# Nanobody side chains at a DUF177 protein interface

The target is a DUF177 domain-containing protein from Bacillota. Its binding site consists mostly of beta strands, where polar and charged side chains lie among small hydrophobic ones. The binder is a 112-residue nanobody. All structures and changes in binding here come from computation, not measurement.

Target sequence: MKWAIAQLIKKGSQVFEIDELVDFSDIVKRHDEIRNLSKVHVTGTGQLQGRKVVFQLHMEGTMVVPCALTLEDVDYPFDYDSVEIFVLDSELYKEDEDEYLVTGQTIELAPVIWQNIMLLKPLRVVKDGAYDEMKKRGIELESEEDLDASAPEETAAPIDPRLAVLSKLLNDTQDN

Starting binder: EVQLVESGGGLVQAGGSLRLSCVASGITIRDRLMAWYRQPPGNERDWVATIYSDKTFYADSVKGRFTVSRDNAKNTLYLQMNSLEPEDTATYYCWDQKSKIWGQGTLVTVSS

Folding the sequences together gives this model.
Amino acid sequence: MKWAIAQLIKKGSQVFEIDELVDFSDIVKRHDEIRNLSKVHVTGTGQLQGRKVVFQLHMEGTMVVPCALTLEDVDYPFDYDSVEIFVLDSELYKEDEDEYLVTGQTIELAPVIWQNIMLLKPLRVVKDGAYDEMKKRGIELESEEDLDASAPEETAAPIDPRLAVLSKLLNDTQDN
Amino acid sequence: EVQLVESGGGLVQAGGSLRLSCVASGITIRDRLMAWYRQPPGNERDWVATIYSDKTFYADSVKGRFTVSRDNAKNTLYLQMNSLEPEDTATYYCWDQKSKIWGQGTLVTVSS
Repeated sequence: MKWAIAQLIKKGSQVFEIDELVDFSDIVKRHDEIRNLSKVHVTGTGQLQGRKVVFQLHMEGTMVVPCALTLEDVDYPFDYDSVEIFVLDSELYKEDEDEYLVTGQTIELAPVIWQNIMLLKPLRVVKDGAYDEMKKRGIELESEEDLDASAPEETAAPIDPRLAVLSKLLNDTQDN
Repeated sequence: EVQLVESGGGLVQAGGSLRLSCVASGITIRDRLMAWYRQPPGNERDWVATIYSDKTFYADSVKGRFTVSRDNAKNTLYLQMNSLEPEDTATYYCWDQKSKIWGQGTLVTVSS
């Protein structure tokens, strides 16, 4: 998931295909936010267009997280689409756009994919049947709503600045 | 089987407008990432516009002139092209990210 900018420029604006399995196991082992992450299947296209590189991506995988009640492993499948735009020229970069400024000699998608996956991570997951199992053991539990100890504000994963801009736009265009 | 069929191309004078359509079959286009690309004569395909969820994205060369949209009831993706320029002359392709299927293309010619 890594491209040298000089090589992209030499190839020109040809659309290139992406179909790769990305392994985050080393990063997962250093973090205790999730127990495991499958290889992430990344598909899509990339293209150098002027002084920008545009990716159109689809990502699929499964993360393993603990059940909030029993601590048993729960598989949490995910898939999502994204458009990722890398700006190669600081004069074209705009902070209020959903774009990344490239300051080095390469473009790497893996850090962006990792960040997006961490935004998908649920705050709490309850395994099917966990409430019934705890009740059968005679343990009285509050509902899942009552067990939520914090507001939905995320404190563990970095927030993509583009998501913040999108949230502002959605609030400005909210209409029922 | 997934199929995408573009239509609405033609000859138009500079400053004019066209609306392209891409009718999908074998998939439901709701909430999918779909895009328009174009291939100028003798050149490679270029990205034009993308829609997914309620978000739209445009190449710098078409921002403010082109609008991508979809009609879920008709299972159809649209590209509204305004203020057309001779540089917009190309075959326009509809693309579905998940299936990786391209349409056959529709030719747009903009005369000066």

Numbering runs sequentially along each chain, not by an antibody scheme. Initially, the binder's framework residues R45, D46 and W47 hydrogen-bond to target Q47, while its CDR loops reach target Q56, H58, D81 and V83. Each variant is made from, and compared with, the baseline, meaning the best design so far.

## 1. T50M

The sequence containing T50M is predicted to bind far more loosely. In CDR2, T50 hydrogen-bonds to target Q56 and rests against both Q56 and V83. Methionine is longer and lacks the hydroxyl, so it may fit poorly, although the variant yields no reliable bound structure to inspect. T50 stays.

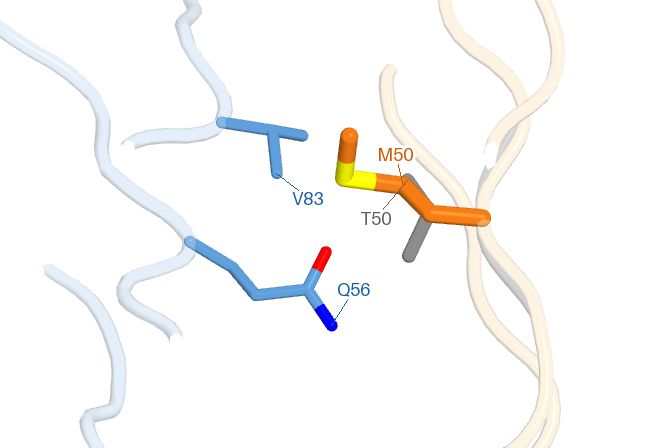
T50M laid onto the earlier pose, with the old side chain gray, the new one orange, and target Q56 and V83 blue. Dashes in these pictures mark polar contacts in a single prediction; only those that persist from model to model count as bonds in the text.

## 2. L33G

With L33G, the binder likely falls below the baseline. In CDR1, L33 lies against target D81, whereas glycine offers it only a backbone hydrogen bond. Binder K55 and Q97 gain contacts, but binder Y37 loses its hydrogen bond to target Q56. Lost side-chain packing and a more flexible loop may explain the decline. L33 stays.

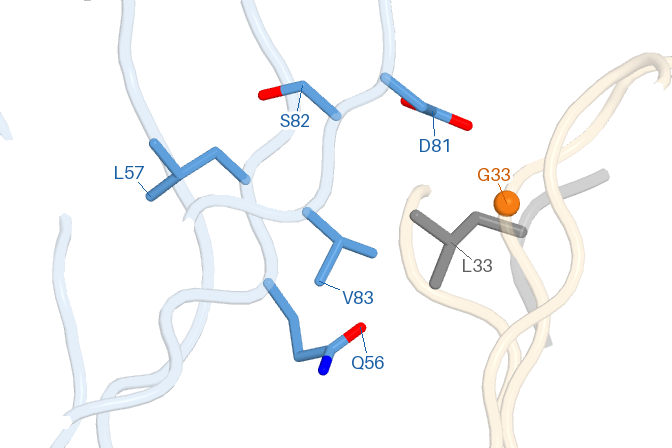
L33G beside target Q56, D81 and V83.

## 3. S53N+K98R

For S53N+K98R, predicted affinity improves. Position 53 in CDR2 makes no lasting target contact before or after. In CDR3, K98 also has none, but R98 lies against target H58 and forms salt bridges with target D79 and D81. A positive side chain suits this acidic patch, though the paired replacements prevent crediting either alone. Both enter the baseline.

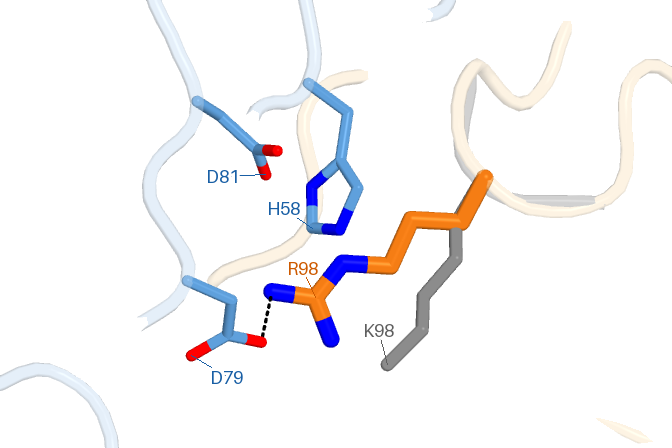
K98R near target H58, D79 and D81, with the old binder laid onto the new pose.

## 4. R30G

Once R30G is made, the binder is expected to grip about as tightly as the baseline. Neither arginine nor glycine at this CDR1 position consistently touches the target, which probably explains why removing a large charged side chain matters so little. The replacement is not kept.

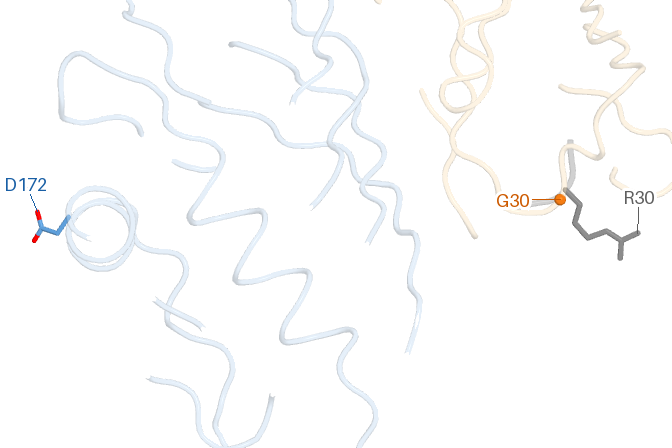
R30G shown with target D172.

## 5. Q97N

Once Q97N is in the sequence, computed affinity is higher. In CDR3, Q97 hydrogen-bonds to the backbone of target T43 and leans on target L57 and H58. N97 instead hydrogen-bonds to the target's L57 backbone and to D81. The same amide on a shorter arm may suit the spacing here better.

Elsewhere, binder L33 gains contact with target V83, binder K100 trades a salt bridge with target D19 for a hydrogen bond to target T43, and binder Y37 loses its bond to target Q56. Q97N joins the baseline.

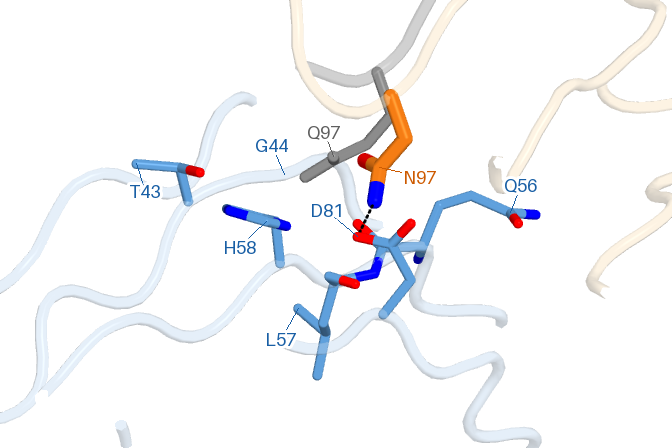
Q97N among target T43, L57, H58 and D81.

## 6. T50R

The T50R variant probably binds much less strongly. As with methionine, no dependable complex emerges. Both replacements put a long side chain where the compact threonine meets target Q56 and V83, suggesting limited room, a need for the hydroxyl's hydrogen bond, or both. T50 is retained.

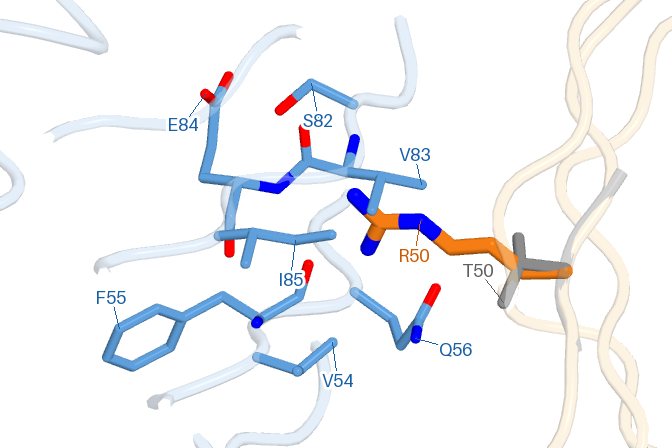
T50R laid onto the earlier pose, near target V54, Q56 and V83.

## 7. L33F

The sequence containing L33F binds more loosely in the prediction. Binder L33 now nestles against target Q56, D81, S82 and V83, with a backbone hydrogen bond to D81. Phenylalanine touches the same residues but loses that bond, and binder W47 gains packing against target Q56 as binder T50 loses it. The rigid ring may shift how the binder sits. Leucine remains.

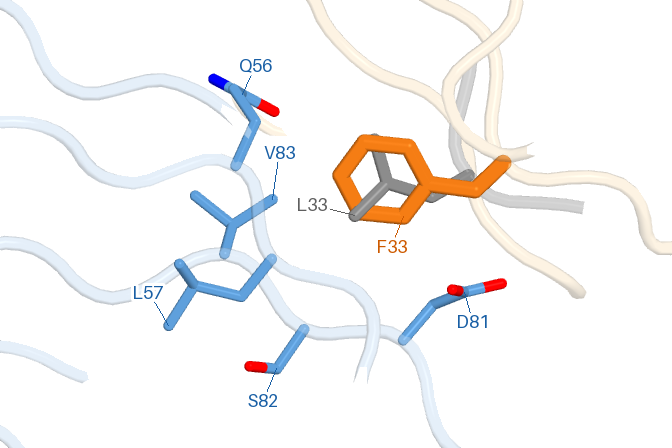
L33F against target Q56, D81, S82 and V83.

## 8. R32H

With R32H, the binder likely stands level with the baseline. Either residue at this CDR1 position only grazes target D81, consistent with a peripheral role. Binder N97 loses its hydrogen bond to that aspartate without evident cost. The baseline keeps R32.

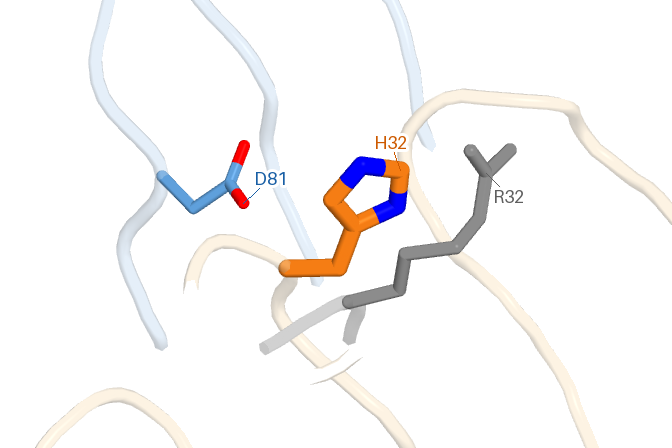
R32H next to target D81.

## 9. N97Q+R98N

For N97Q+R98N, modelled affinity worsens. The restored glutamine hydrogen-bonds to the target backbone at T43, Q56 and L57. N98, short and neutral, loses the salt bridge to target D79 and scarcely reaches target H58. Binder L33 also loses contact with target S82 and V83.

Undoing Q97N and removing the charge could both contribute, and the new backbone bonds apparently do not compensate. Neither replacement is kept.

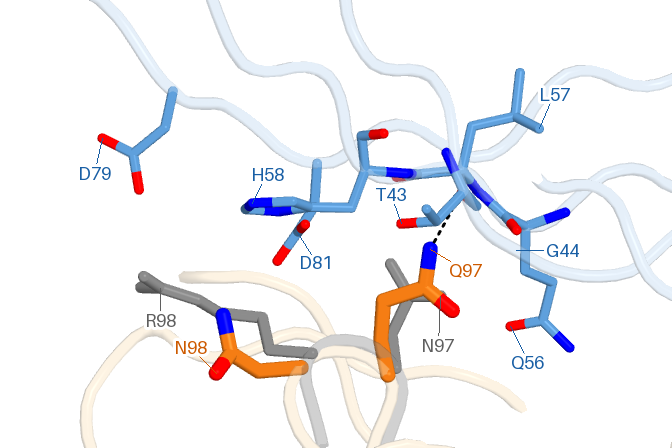
N97Q+R98N with target T43, L57, H58, D79 and D81.

## 10. R98K

Once R98K is made, the predicted grip is about as tight as the baseline's. Lysine preserves both the packing against target H58 and the salt bridge to target D79. Either positive residue therefore seems adequate in this background, which cautions against crediting arginine alone for the gain in variant 3. R98 stays.

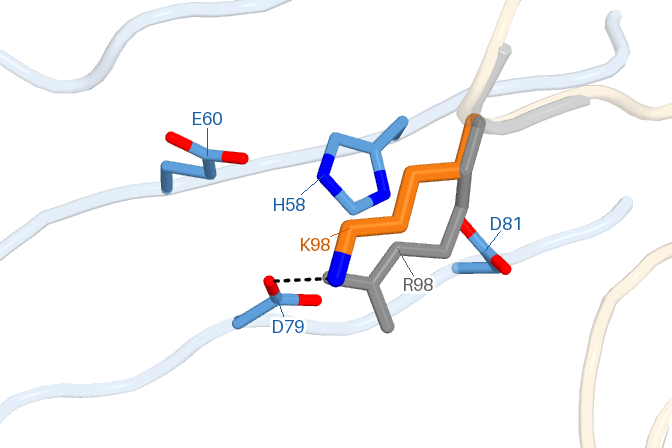
R98K facing target H58, D79 and D81.

## 11. L33F+R98K

With L33F+R98K in the sequence, affinity is expected to be lower. K98 maintains the contacts with target H58 and D79, while F33 again loses the backbone hydrogen bond to target D81. Binder Y52 also loses its bond to that residue's backbone, and binder K55 its salt bridge to target D98. The single replacements point to phenylalanine as the likely cause. The baseline is unchanged.

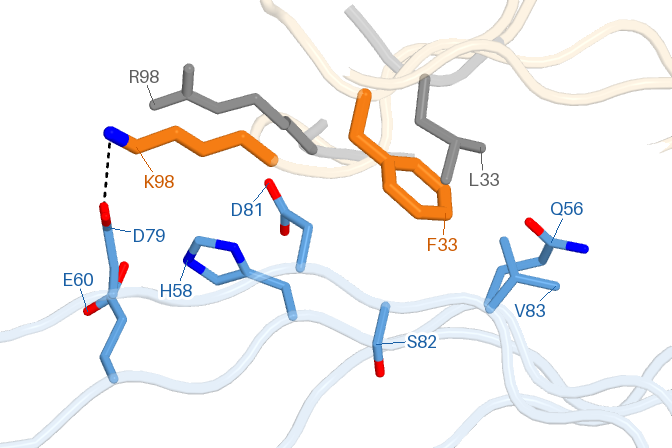
L33F+R98K near target Q56, H58, D79, D81 and V83.

## 12. Y52R

The Y52R variant probably binds about as strongly as the baseline. In CDR2, Y52 lies against target D81 and S82 and hydrogen-bonds to the D81 backbone. Arginine retains only the packing against D81, forming no salt bridge despite its charge. Tyrosine's additional contacts thus appear dispensable, but Y52R is not adopted.

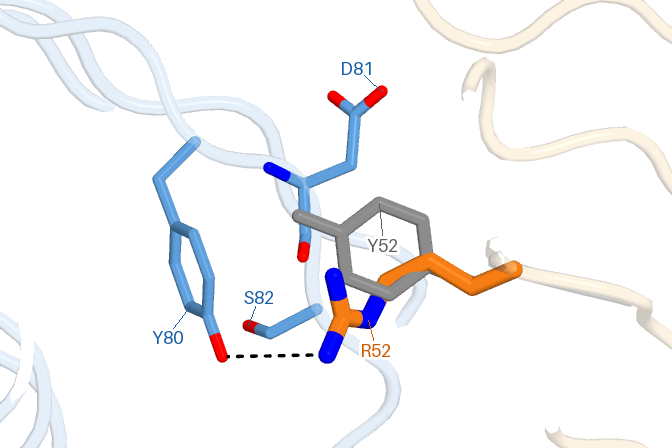
Y52R beside target Y80, D81 and S82.

## 13. Y52P+F57Y

The sequence containing Y52P+F57Y is modelled as binding far more loosely. In the baseline, these CDR2 residues cover target D81, S82 and V83, but the variant cannot be placed reliably on the target. Proline may distort the loop's backbone, or the hydroxyl added at position 57 may sit badly against hydrophobic target V83. The effects cannot be separated, and both replacements are dropped.

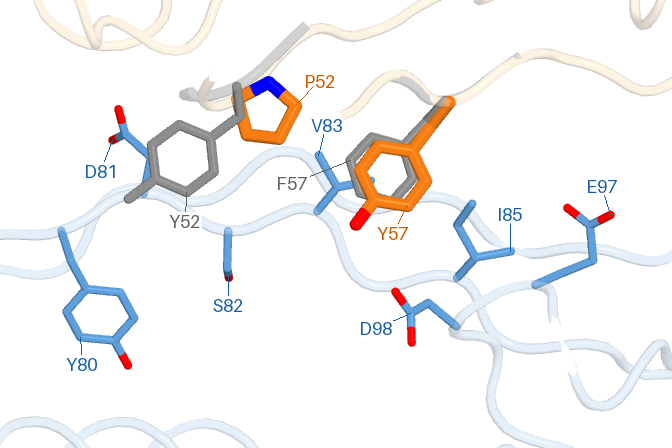
Y52P+F57Y laid onto the earlier pose, near target D81, S82 and V83.

## 14. L33Y

With L33Y, the binder likely ranks far below the baseline. Leucine's fit against target Q56, D81, S82 and V83 gives way to an uncertain binding arrangement. Together with L33F, this suggests that aromatic rings fit poorly here, and tyrosine's hydroxyl may add crowding or a cost of burial. L33 stays.

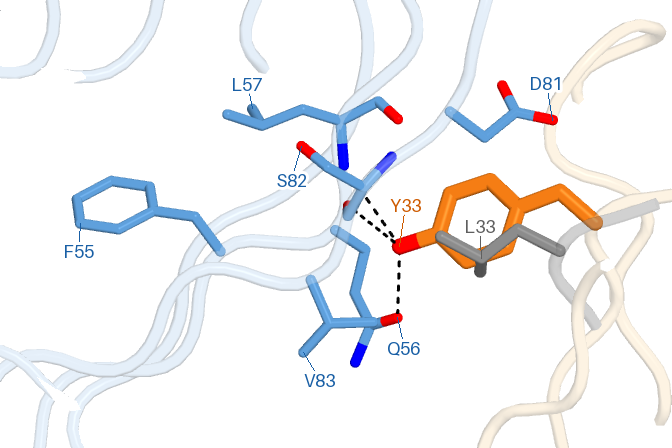
L33Y among target Q56, D81, S82 and V83.

## 15. L33N+W95I

For L33N+W95I, predicted affinity drops sharply. N33 keeps the contacts with target D81 but no longer lies against target Q56, S82 or V83. In CDR3, W95 rests on target T45, whereas the smaller isoleucine makes no persistent contact. Binder Y37, D46 and N97 also lose hydrogen bonds. Reduced hydrophobic surface may loosen the wider interface, though each replacement's share is unknown. Neither is kept.

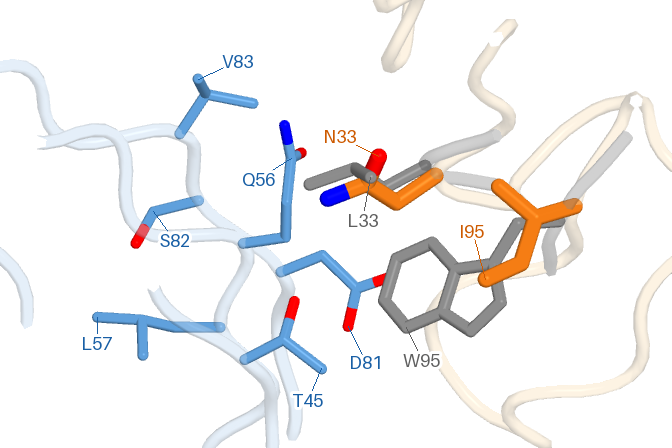
L33N+W95I with target T45, Q56, D81 and V83.

## 16. Y52V

Once Y52V is made, the binder is expected to grip more tightly than the baseline. Valine still touches target D81 but gives up the bond to its backbone and the contact with target S82. Binder L33, N97 and K100 also lose interactions, so the contacts do not explain the gain. One possibility is that beta-branched valine favors the local backbone shape. Y52V is carried forward.

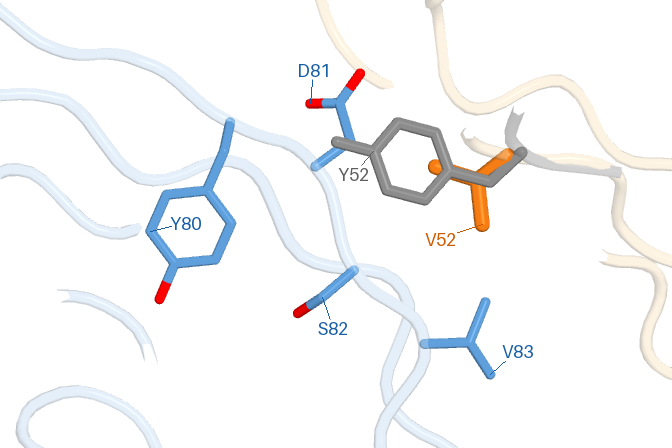
Y52V beside target Y80, D81, S82 and V83.

## The final design and what the target wants

The best design overall is Y52V+S53N+Q97N+K98R. It is predicted to bind far more strongly than the starting nanobody, with a confidently modelled interface.

Final binder: EVQLVESGGGLVQAGGSLRLSCVASGITIRDRLMAWYRQPPGNERDWVATIVNDKTFYADSVKGRFTVSRDNAKNTLYLQMNSLEPEDTATYYCWDNRSKIWGQGTLVTVSS

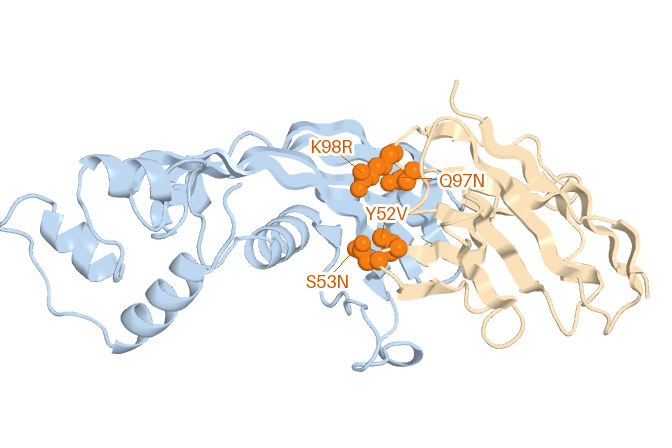
The final complex, with the target pale blue, the binder pale orange, and side chains that differ from the start as orange spheres.

The predictions favor compact side chains facing target Q56 and the strand from D81 to V83: leucine at binder position 33, threonine at 50 and valine at 52. In CDR3, they favor asparagine over glutamine at 97, although N97 shows no steady contact in the final model. They also favor a positive residue at 98, arginine or lysine, beside target H58 and D79.

The framework carries much of the remaining modelled interface. Binder Y37 hydrogen-bonds to target T45, binder residues 45 to 47 bond along target Q47 and Q49, and binder D60 pairs with target K52. From the CDRs, K55, F57 and W95 meet target D98, V83 and T45, respectively. None of these binder residues is replaced alone, so their individual importance is untested.

The predictions argue against long side chains at binder position 50 and glycine or aromatic rings at 33. They also disfavor N97Q+R98N, Y52P+F57Y and L33N+W95I as combinations.